# Substitutions in a minibinder against the methyltransferase RsmD

Target, 16S rRNA (guanine(966)-N(2))-methyltransferase RsmD from Chloroflexota: MAIRVTGGIHKGRRIGSPKGGPGIRPTTDRVKLAIFSIIGADAVQGKKVLDLFACTGALGIDAISRGAQSAYFVEKVQRNCSLIRDNLTRLGIGDLGMVEKSDCLKFLEREKEDFELVFLDPPFEEANWDKLMNSLGRERFIAQGGVVVAEHKASFVLEQSYGGINRFSEKRYGDSKVSFYEVVDG

Starting design, a 65-residue minibinder: LPDYGPLFRQDFQTLMELLEAIQEEGLEGDPDAVEDFREFQRRFLRHAERYQRLSERQERELRRQ

A model of the two together, with the target as the first chain:
Amino acid sequence: MAIRVTGGIHKGRRIGSPKGGPGIRPTTDRVKLAIFSIIGADAVQGKKVLDLFACTGALGIDAISRGAQSAYFVEKVQRNCSLIRDNLTRLGIGDLGMVEKSDCLKFLEREKEDFELVFLDPPFEEANWDKLMNSLGRERFIAQGGVVVAEHKASFVLEQSYGGINRFSEKRYGDSKVSFYEVVDG
Amino acid sequence: LPDYGPLFRQDFQTLMELLEAIQEEGLEGDPDAVEDFREFQRRFLRHAERYQRLSERQERELRRQ
């Protein structure tokens, strides 16, 4: 299956992906373009990105291509970490991406860096949404003006707010929904 | 502060790529996809208006210095 960068200086470049099987649903180009259209270029350019449950790194890589300062990829599975690193190397952007093999909740418990754009796409069966979203919503975790993009099962109801982040948009794509949260200004 | 010209251009490019993706998926005749695209056009304009306001605010602050 082919995945490609949808915008920025690497637009059209292909990203390596794992071989698909039943139940695997990669985010389509149209959905990725919709995400970047909703959050706008000012949410991306010059920003520090966190890509949780990164898998191929597609969203974080697309953000780098669109002018993000850097992307930090967190992935539990070693094979996926290697795939993300290979994708970064193939695009010549390895110095803009950091890949950490970690459980995402454990990463969030210890991480204190001010991320400005967060992608969150956990496997639907694994998601502990309350813990994930409350971790992202805690004081000073997401930088002022920051955005969280969460892809989840459409039938699963995420809360309007989690600590300091508040939903400002959502879009449904079949059985999936993408919910958009922003830091509430003090 | 970000340079707002490149932000406008990037958002415009994203909108055009979204149109291309709709065409690649064969959805240009689908009323739901067409209405969805029109919503993204409106979002693009809202972003452009926001960039305009930020640019004007930045210009005013520079004049006070």
């Amino acid at each position: 299956m082919a995945i490609r960068v949808t915008g920025g200086i690497h637009k059209g470049r292909r990203i390596g992906s794992p071989k698909g099987g039943p139940g695997i649903r990669p985010t389509t180009d149209r959905v990725k373009l919709a995400i970047f259209s909703i959050i706008g270029a000012d949410a991306v350019q010059g920003k520090k990105v966190l890509d949780l449950f990164a898998c191929t790194g597609a969203l974080g890589i697309d953000a780098i291509s669109r002018g993000a300062q850097s992307a930090y990829f967190v992935e539990k599975v070693q094979r996926n970490c290697s795939l993300i690193r290979d994708n970064l190397t193939r695009l010549g952007i390895g110095d803009l991406g950091m890949v950490e093999k970690s459980d995402c909740l454990k990463f969030l418990e210890r991480e204190k860096e001010d991320f400005e754009l967060v992608f969150l796409d956990p496997p639907f069966e694994e998601a502990n949404w309350d813990k994930l979203m409350n971790s992202l919503g805690r004081e000073r975790f997401i930088a002022q003006g920051g955005v969280v993009v969460a892809e989840h099962k459409a039938s699963f109801v995420l809360e309007q707010s989690y600590g300091g982040i508040n939903r400002f948009s959502e879009k449904r794509y079949g059985d999936s929904k993408v919910s958009f949260y922003e830091v509430v200004d003090g | 502060l970000p340079d707002y010209g490149p932000l406008f251009r990037q958002d415009f490019q994203t909108l055009m790529e979204l149109l291309e993706a709709i065409q690649e998926e064969g959805l240009e005749g689908d009323p739901d996809a067409v209405e969805d695209f029109r919503e993204f056009q409106r979002r693009f304009l809202r972003h452009a208006e926001r960039y305009q306001r930020l640019s004007e605010r930045q210009e005013r602050e520079l004049r006070r210095q």

The site centres on a largely helical stretch of the target from D29 to D42, including the nonpolar L33, A34, F36, I38 and A41. Target R4, K11, R30, R66 and K171 supply positive charge, and two binder helices lie against this surface. Structures and outcomes alike are computed rather than measured, with each effect drawn from a comparison of predicted interfaces.

## Trial 1. D11L/H47F

The predicted effect of D11L/H47F is to reduce binding sharply. In the starting design, binder D11 hydrogen-bonds to the backbone of target A41, and binder H47 to that of target S37 and I38. Neither new side chain can form such bonds, which may explain the loss, although the variant cannot be placed reliably.

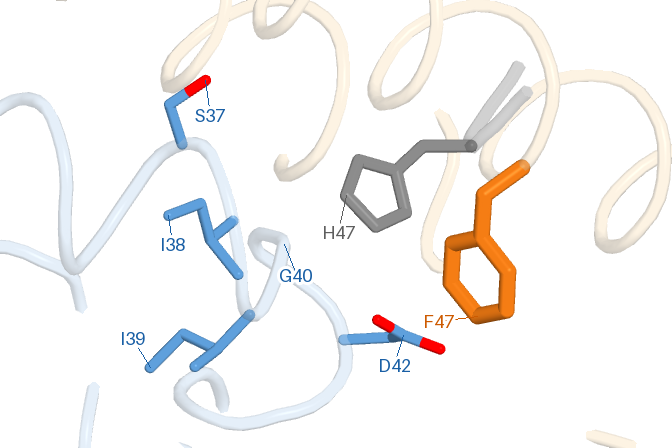
H47F, with the variant laid onto the earlier pose, showing the old side chain in gray, the new one in orange and target S37, I38 and G40 in blue. These views use one predicted model apiece and draw its polar contacts as dashes; only those that persist from model to model count as bonds in the text.

## Trial 2. Q10W/E24Y

Q10W/E24Y is expected to leave the binder holding the target far less tightly. Binder Q10, in helix 1, rests against target A41 and R66 and bonds to the R66 backbone, whereas binder E24 has no stable contact. No dependable pose emerges, but the old contacts point toward the bulky tryptophan as the likelier cause.

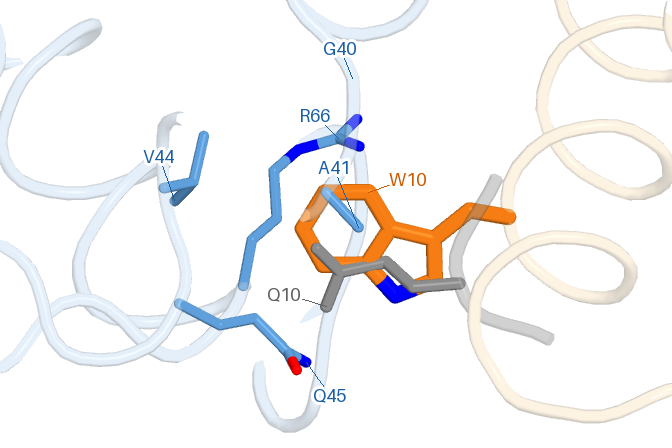
Q10W beside target A41, Q45 and R66.

## Trial 3. D11S/L18V

The modelled interaction of D11S/L18V loses strength against the running best. Serine gives up the backbone bond to target A41, and valine only grazes target L33, where leucine met both L33 and R30. Target R30 also switches its salt bridge from binder E25 to D36. Both replacements may be too short to reach their partners.

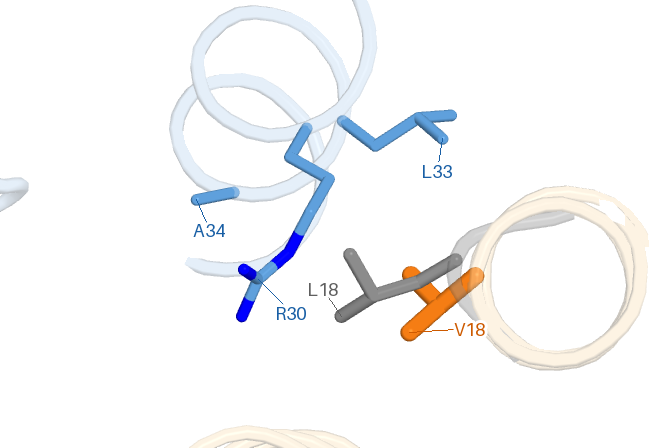
L18V beside target R30, L33 and A34.

## Trial 4. Q10L/H47T

In essence, Q10L/H47T lowers predicted binding. Leucine preserves the packing against target A41 and R66 but not the hydrogen bond, while threonine makes no lasting contact. Binder Y51 also loses hydrogen bonds to target A41 and D42. The cost plausibly lies in these polar contacts, but cannot be assigned to either substitution.

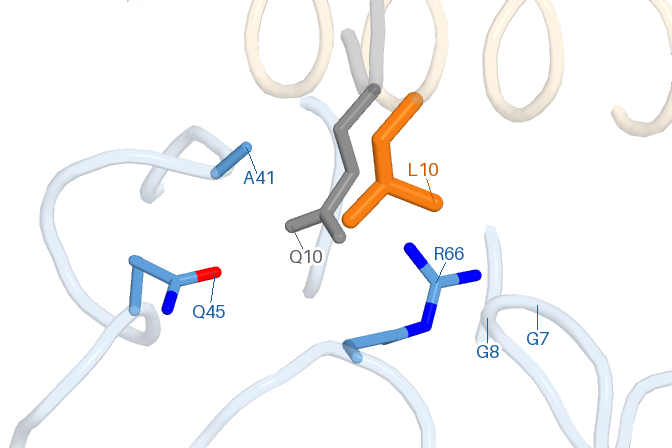
Q10L beside target A41, Q45 and R66.

## Trial 5. L18F

L18F is predicted to make the binder hold the target more tightly. The helix 1 phenylalanine keeps leucine's contacts with target R30 and L33 and also reaches A34. Fuller coverage of this largely nonpolar patch apparently outweighs the loss of binder H47's bonds to the target backbone. L18F is carried forward.

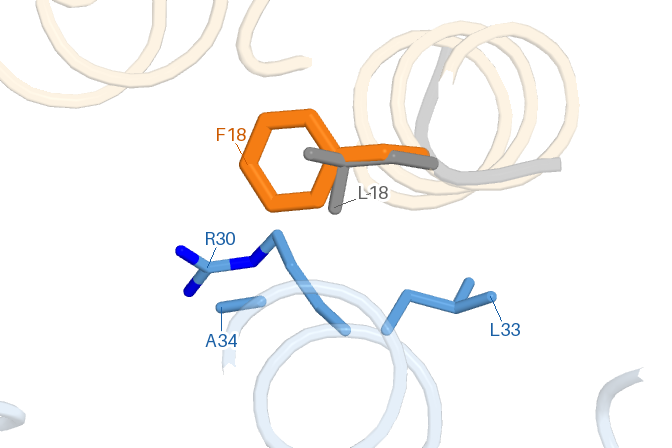
L18F beside target R30, L33 and A34.

## Trial 6. D36E

The computed interaction of the D36E variant is weaker than that of the running best. Binder D36, in helix 2, forms a salt bridge with target K171. The longer glutamate instead pairs with target R30 and bonds to Y173, while binder L27 loses its packing against that arginine. The new contacts seem not to repay those surrendered.

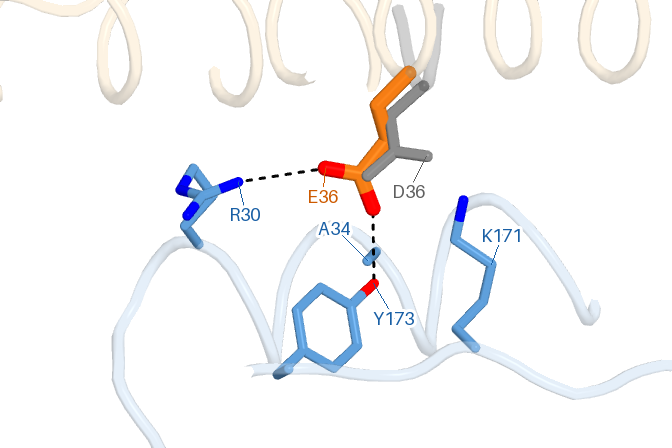
D36E among target R30, K171 and Y173.

## Trial 7. E17L

What E17L does, in the prediction, is greatly reduce binding. Binder E17, in helix 1, lies against target K11 and L33 and forms a salt bridge with the lysine. The leucine variant has no reliable placement. Since this substitution stands alone, it suggests that the negative charge facing target K11 matters.

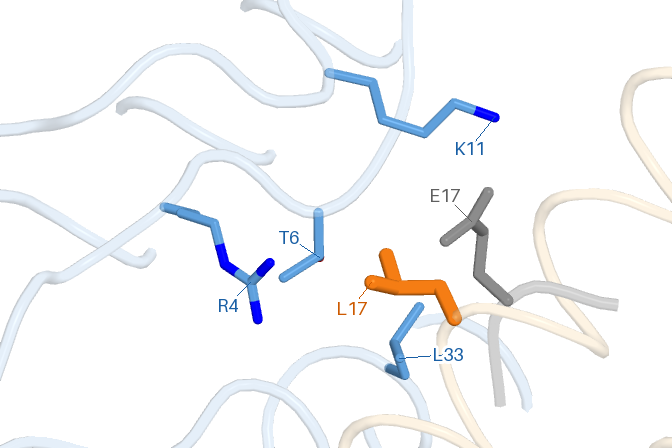
E17L beside target K11 and L33.

## Trial 8. P6L/E17D

With P6L/E17D, the binder is expected to bind more tightly. Aspartate retains both the salt bridge to target K11 and the contact with L33, and binder position 6 only brushes target Q45 before and after. Binder Q10 gains a hydrogen bond to target Q45 but loses packing against R66. The contacts do not reveal which substitution helps, and both are carried forward.

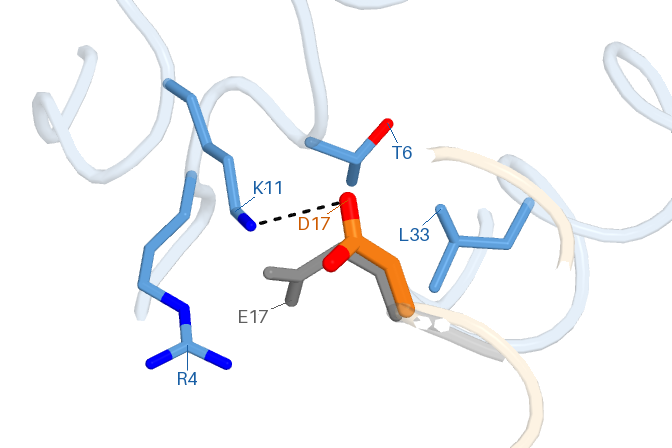
E17D beside target K11 and L33.

## Trial 9. D11T/F40Y

The D11T/F40Y interaction loses predicted strength relative to the running best. Threonine keeps the backbone bond to target A41 but lacks aspartate's packing against G40 and A41. Tyrosine covers target A34, S37 and I38 as phenylalanine did, while binder F18 loses touch with A34. Poorer packing may be responsible, despite polar contacts gained elsewhere.

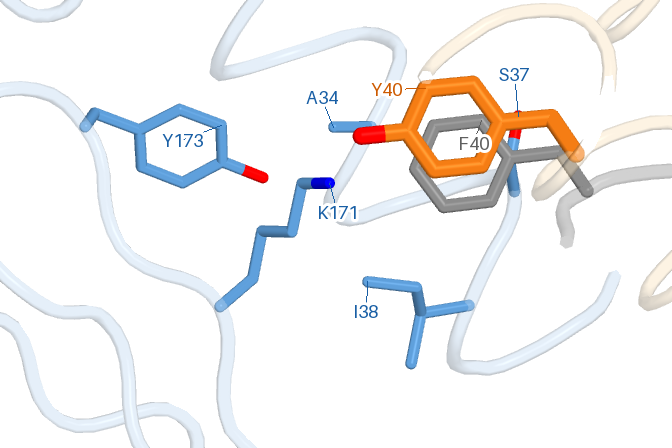
F40Y beside target A34, S37 and I38.

## Trial 10. Q10Y/D17I

The net result of Q10Y/D17I is a large drop in computed binding. Both new side chains still meet the target, tyrosine at A41 and R66 and isoleucine at K11 and L33. However, the hydrogen bonds to target Q45 and R66 and the salt bridge to K11 disappear. Packing alone appears insufficient, consistent with trials 4 and 7.

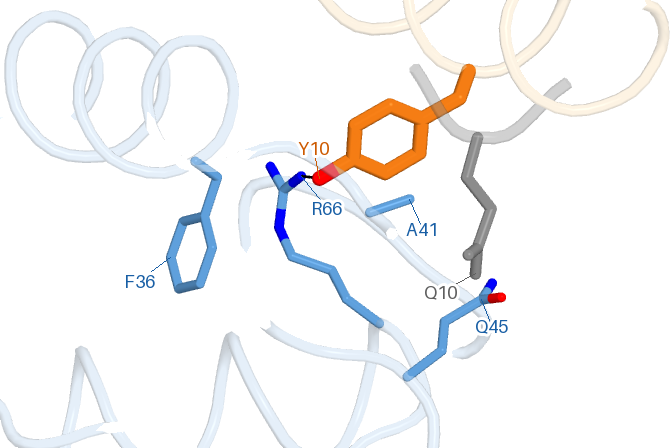
Q10Y beside target A41, Q45 and R66.

## Trial 11. P2I/A21Y

P2I/A21Y leaves the binder with a tighter predicted hold on the target. Binder position 2, in a loop, has no stable contact in either form. In helix 1, alanine meets only target R30, whereas tyrosine spans D29, R30 and L33. Binder E20 gains a salt bridge to target K11, and binder D36 engages target R30 and Y173, although binder D17 and F18 lose some packing. The broad aromatic ring is the likelier contributor, but is not tested alone. Both substitutions are carried forward.

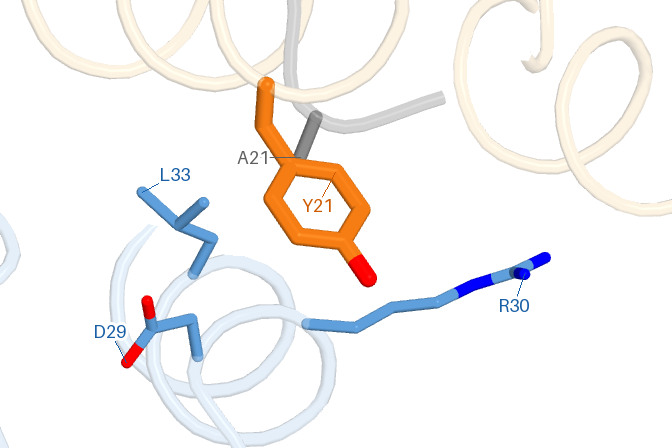
A21Y beside target D29, R30 and L33.

## Trial 12. R43F/H47V

The modelled interaction of R43F/H47V falls below the running best in strength. In helix 2, phenylalanine keeps arginine's contact with target I38 but cannot bond to S169. Valine loses histidine's contacts with target S37 and G40, and binder Y51 loses a bond to target D42. Removal of polar contacts is again a plausible explanation.

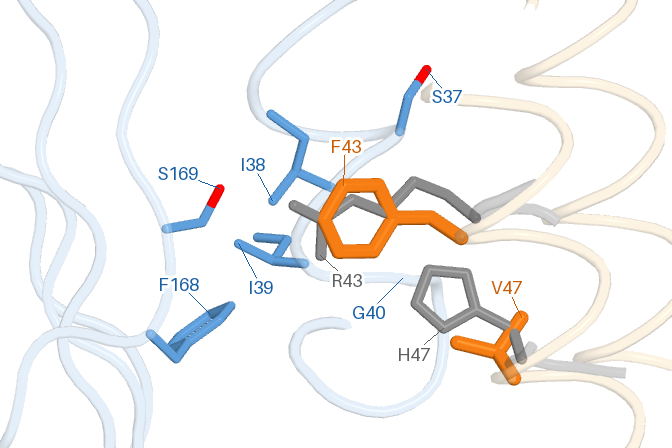
R43F and H47V beside target S37, I38, G40 and S169.

## Trial 13. E24Y

E24Y essentially leaves predicted binding as it was, and is not retained. Binder E24 now forms a salt bridge with target R4, which tyrosine forfeits, while binder F40 gains contact with target K171. The bridge seems dispensable. This also supports Q10W as the cause in trial 2, although the background differs.

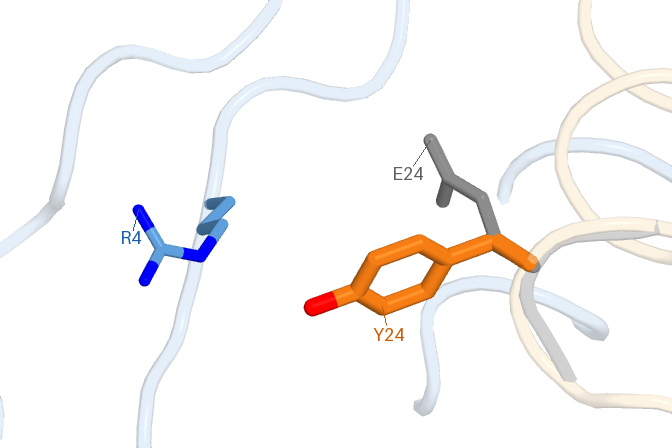
E24Y near target R4.

## Trial 14. D36E

On the present background, D36E is expected to leave the binder bound about as tightly, and is not retained. Both acids pair with target R30 and K171 and bond to Y173, with glutamate adding some packing. Unlike in trial 6, the bridge to target K171 survives, which may explain the different outcome.

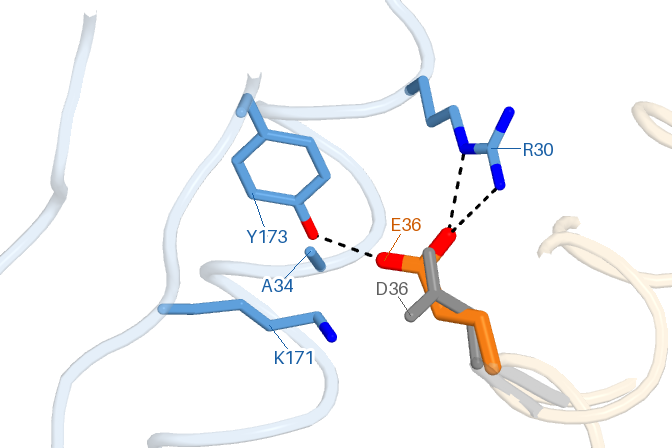
D36E among target R30, K171 and Y173.

## Trial 15. L6I/D30Y

The computed interaction of L6I/D30Y roughly keeps the strength of the running best. The loop tyrosine rests against target R30, which aspartate hardly reached, but isoleucine loses contact with target Q45. Binder Q10 also loses its bond to target R66, and binder D36 its bridge to target K171. Gains and losses may cancel, and neither substitution is retained.

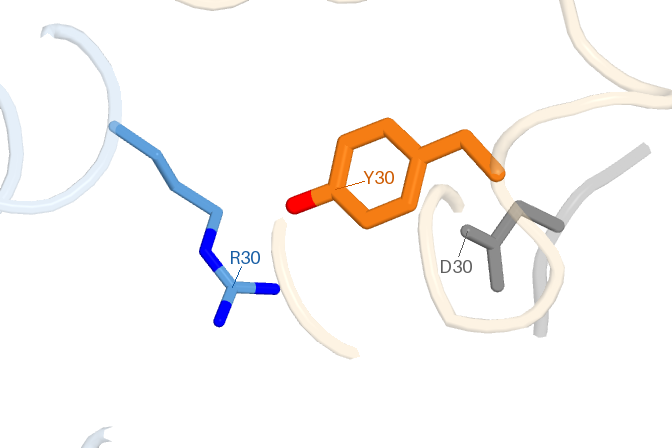
D30Y beside target R30, with the old binder laid onto the new pose.

## Final design and target preferences

The best design overall carries P2I/P6L/E17D/L18F/A21Y. Its interface is modelled with confidence, and its predicted binding is far stronger than that of the starting design.

Final sequence: LIDYGLLFRQDFQTLMDFLEYIQEEGLEGDPDAVEDFREFQRRFLRHAERYQRLSERQERELRRQ

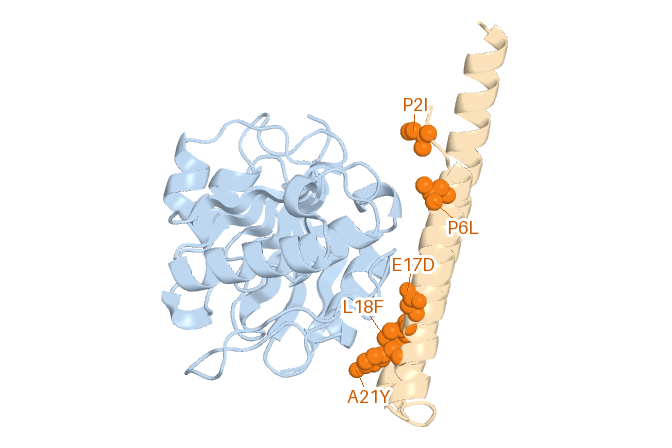
The final complex, with the target in pale blue, the binder in pale orange and side chains that differ from the start as orange spheres.

On binder helix 1, the predictions favor an acid at position 17 facing target K11, and aromatic residues at 18 and, less certainly, 21 around target L33. They also favor keeping binder Q10 and D11, which bond to the target backbone at R66 and A41. On helix 2, the favored design places F40 over target A34, S37 and I38, an acid at 36 within reach of target K171, and hydrogen-bonding R43 and H47 opposite target S169 and S37. Binder L7, T14, R50 and Y51 also line the interface but are never varied.

The predictions disfavor a nonpolar residue at binder position 17 most clearly. They also argue against shortening 18 or replacing the polar residues at 10, 11, 43 and 47, although that evidence comes from paired substitutions. Overall, they favor added packing near target L33 with the salt bridges to target K11 and K171 preserved.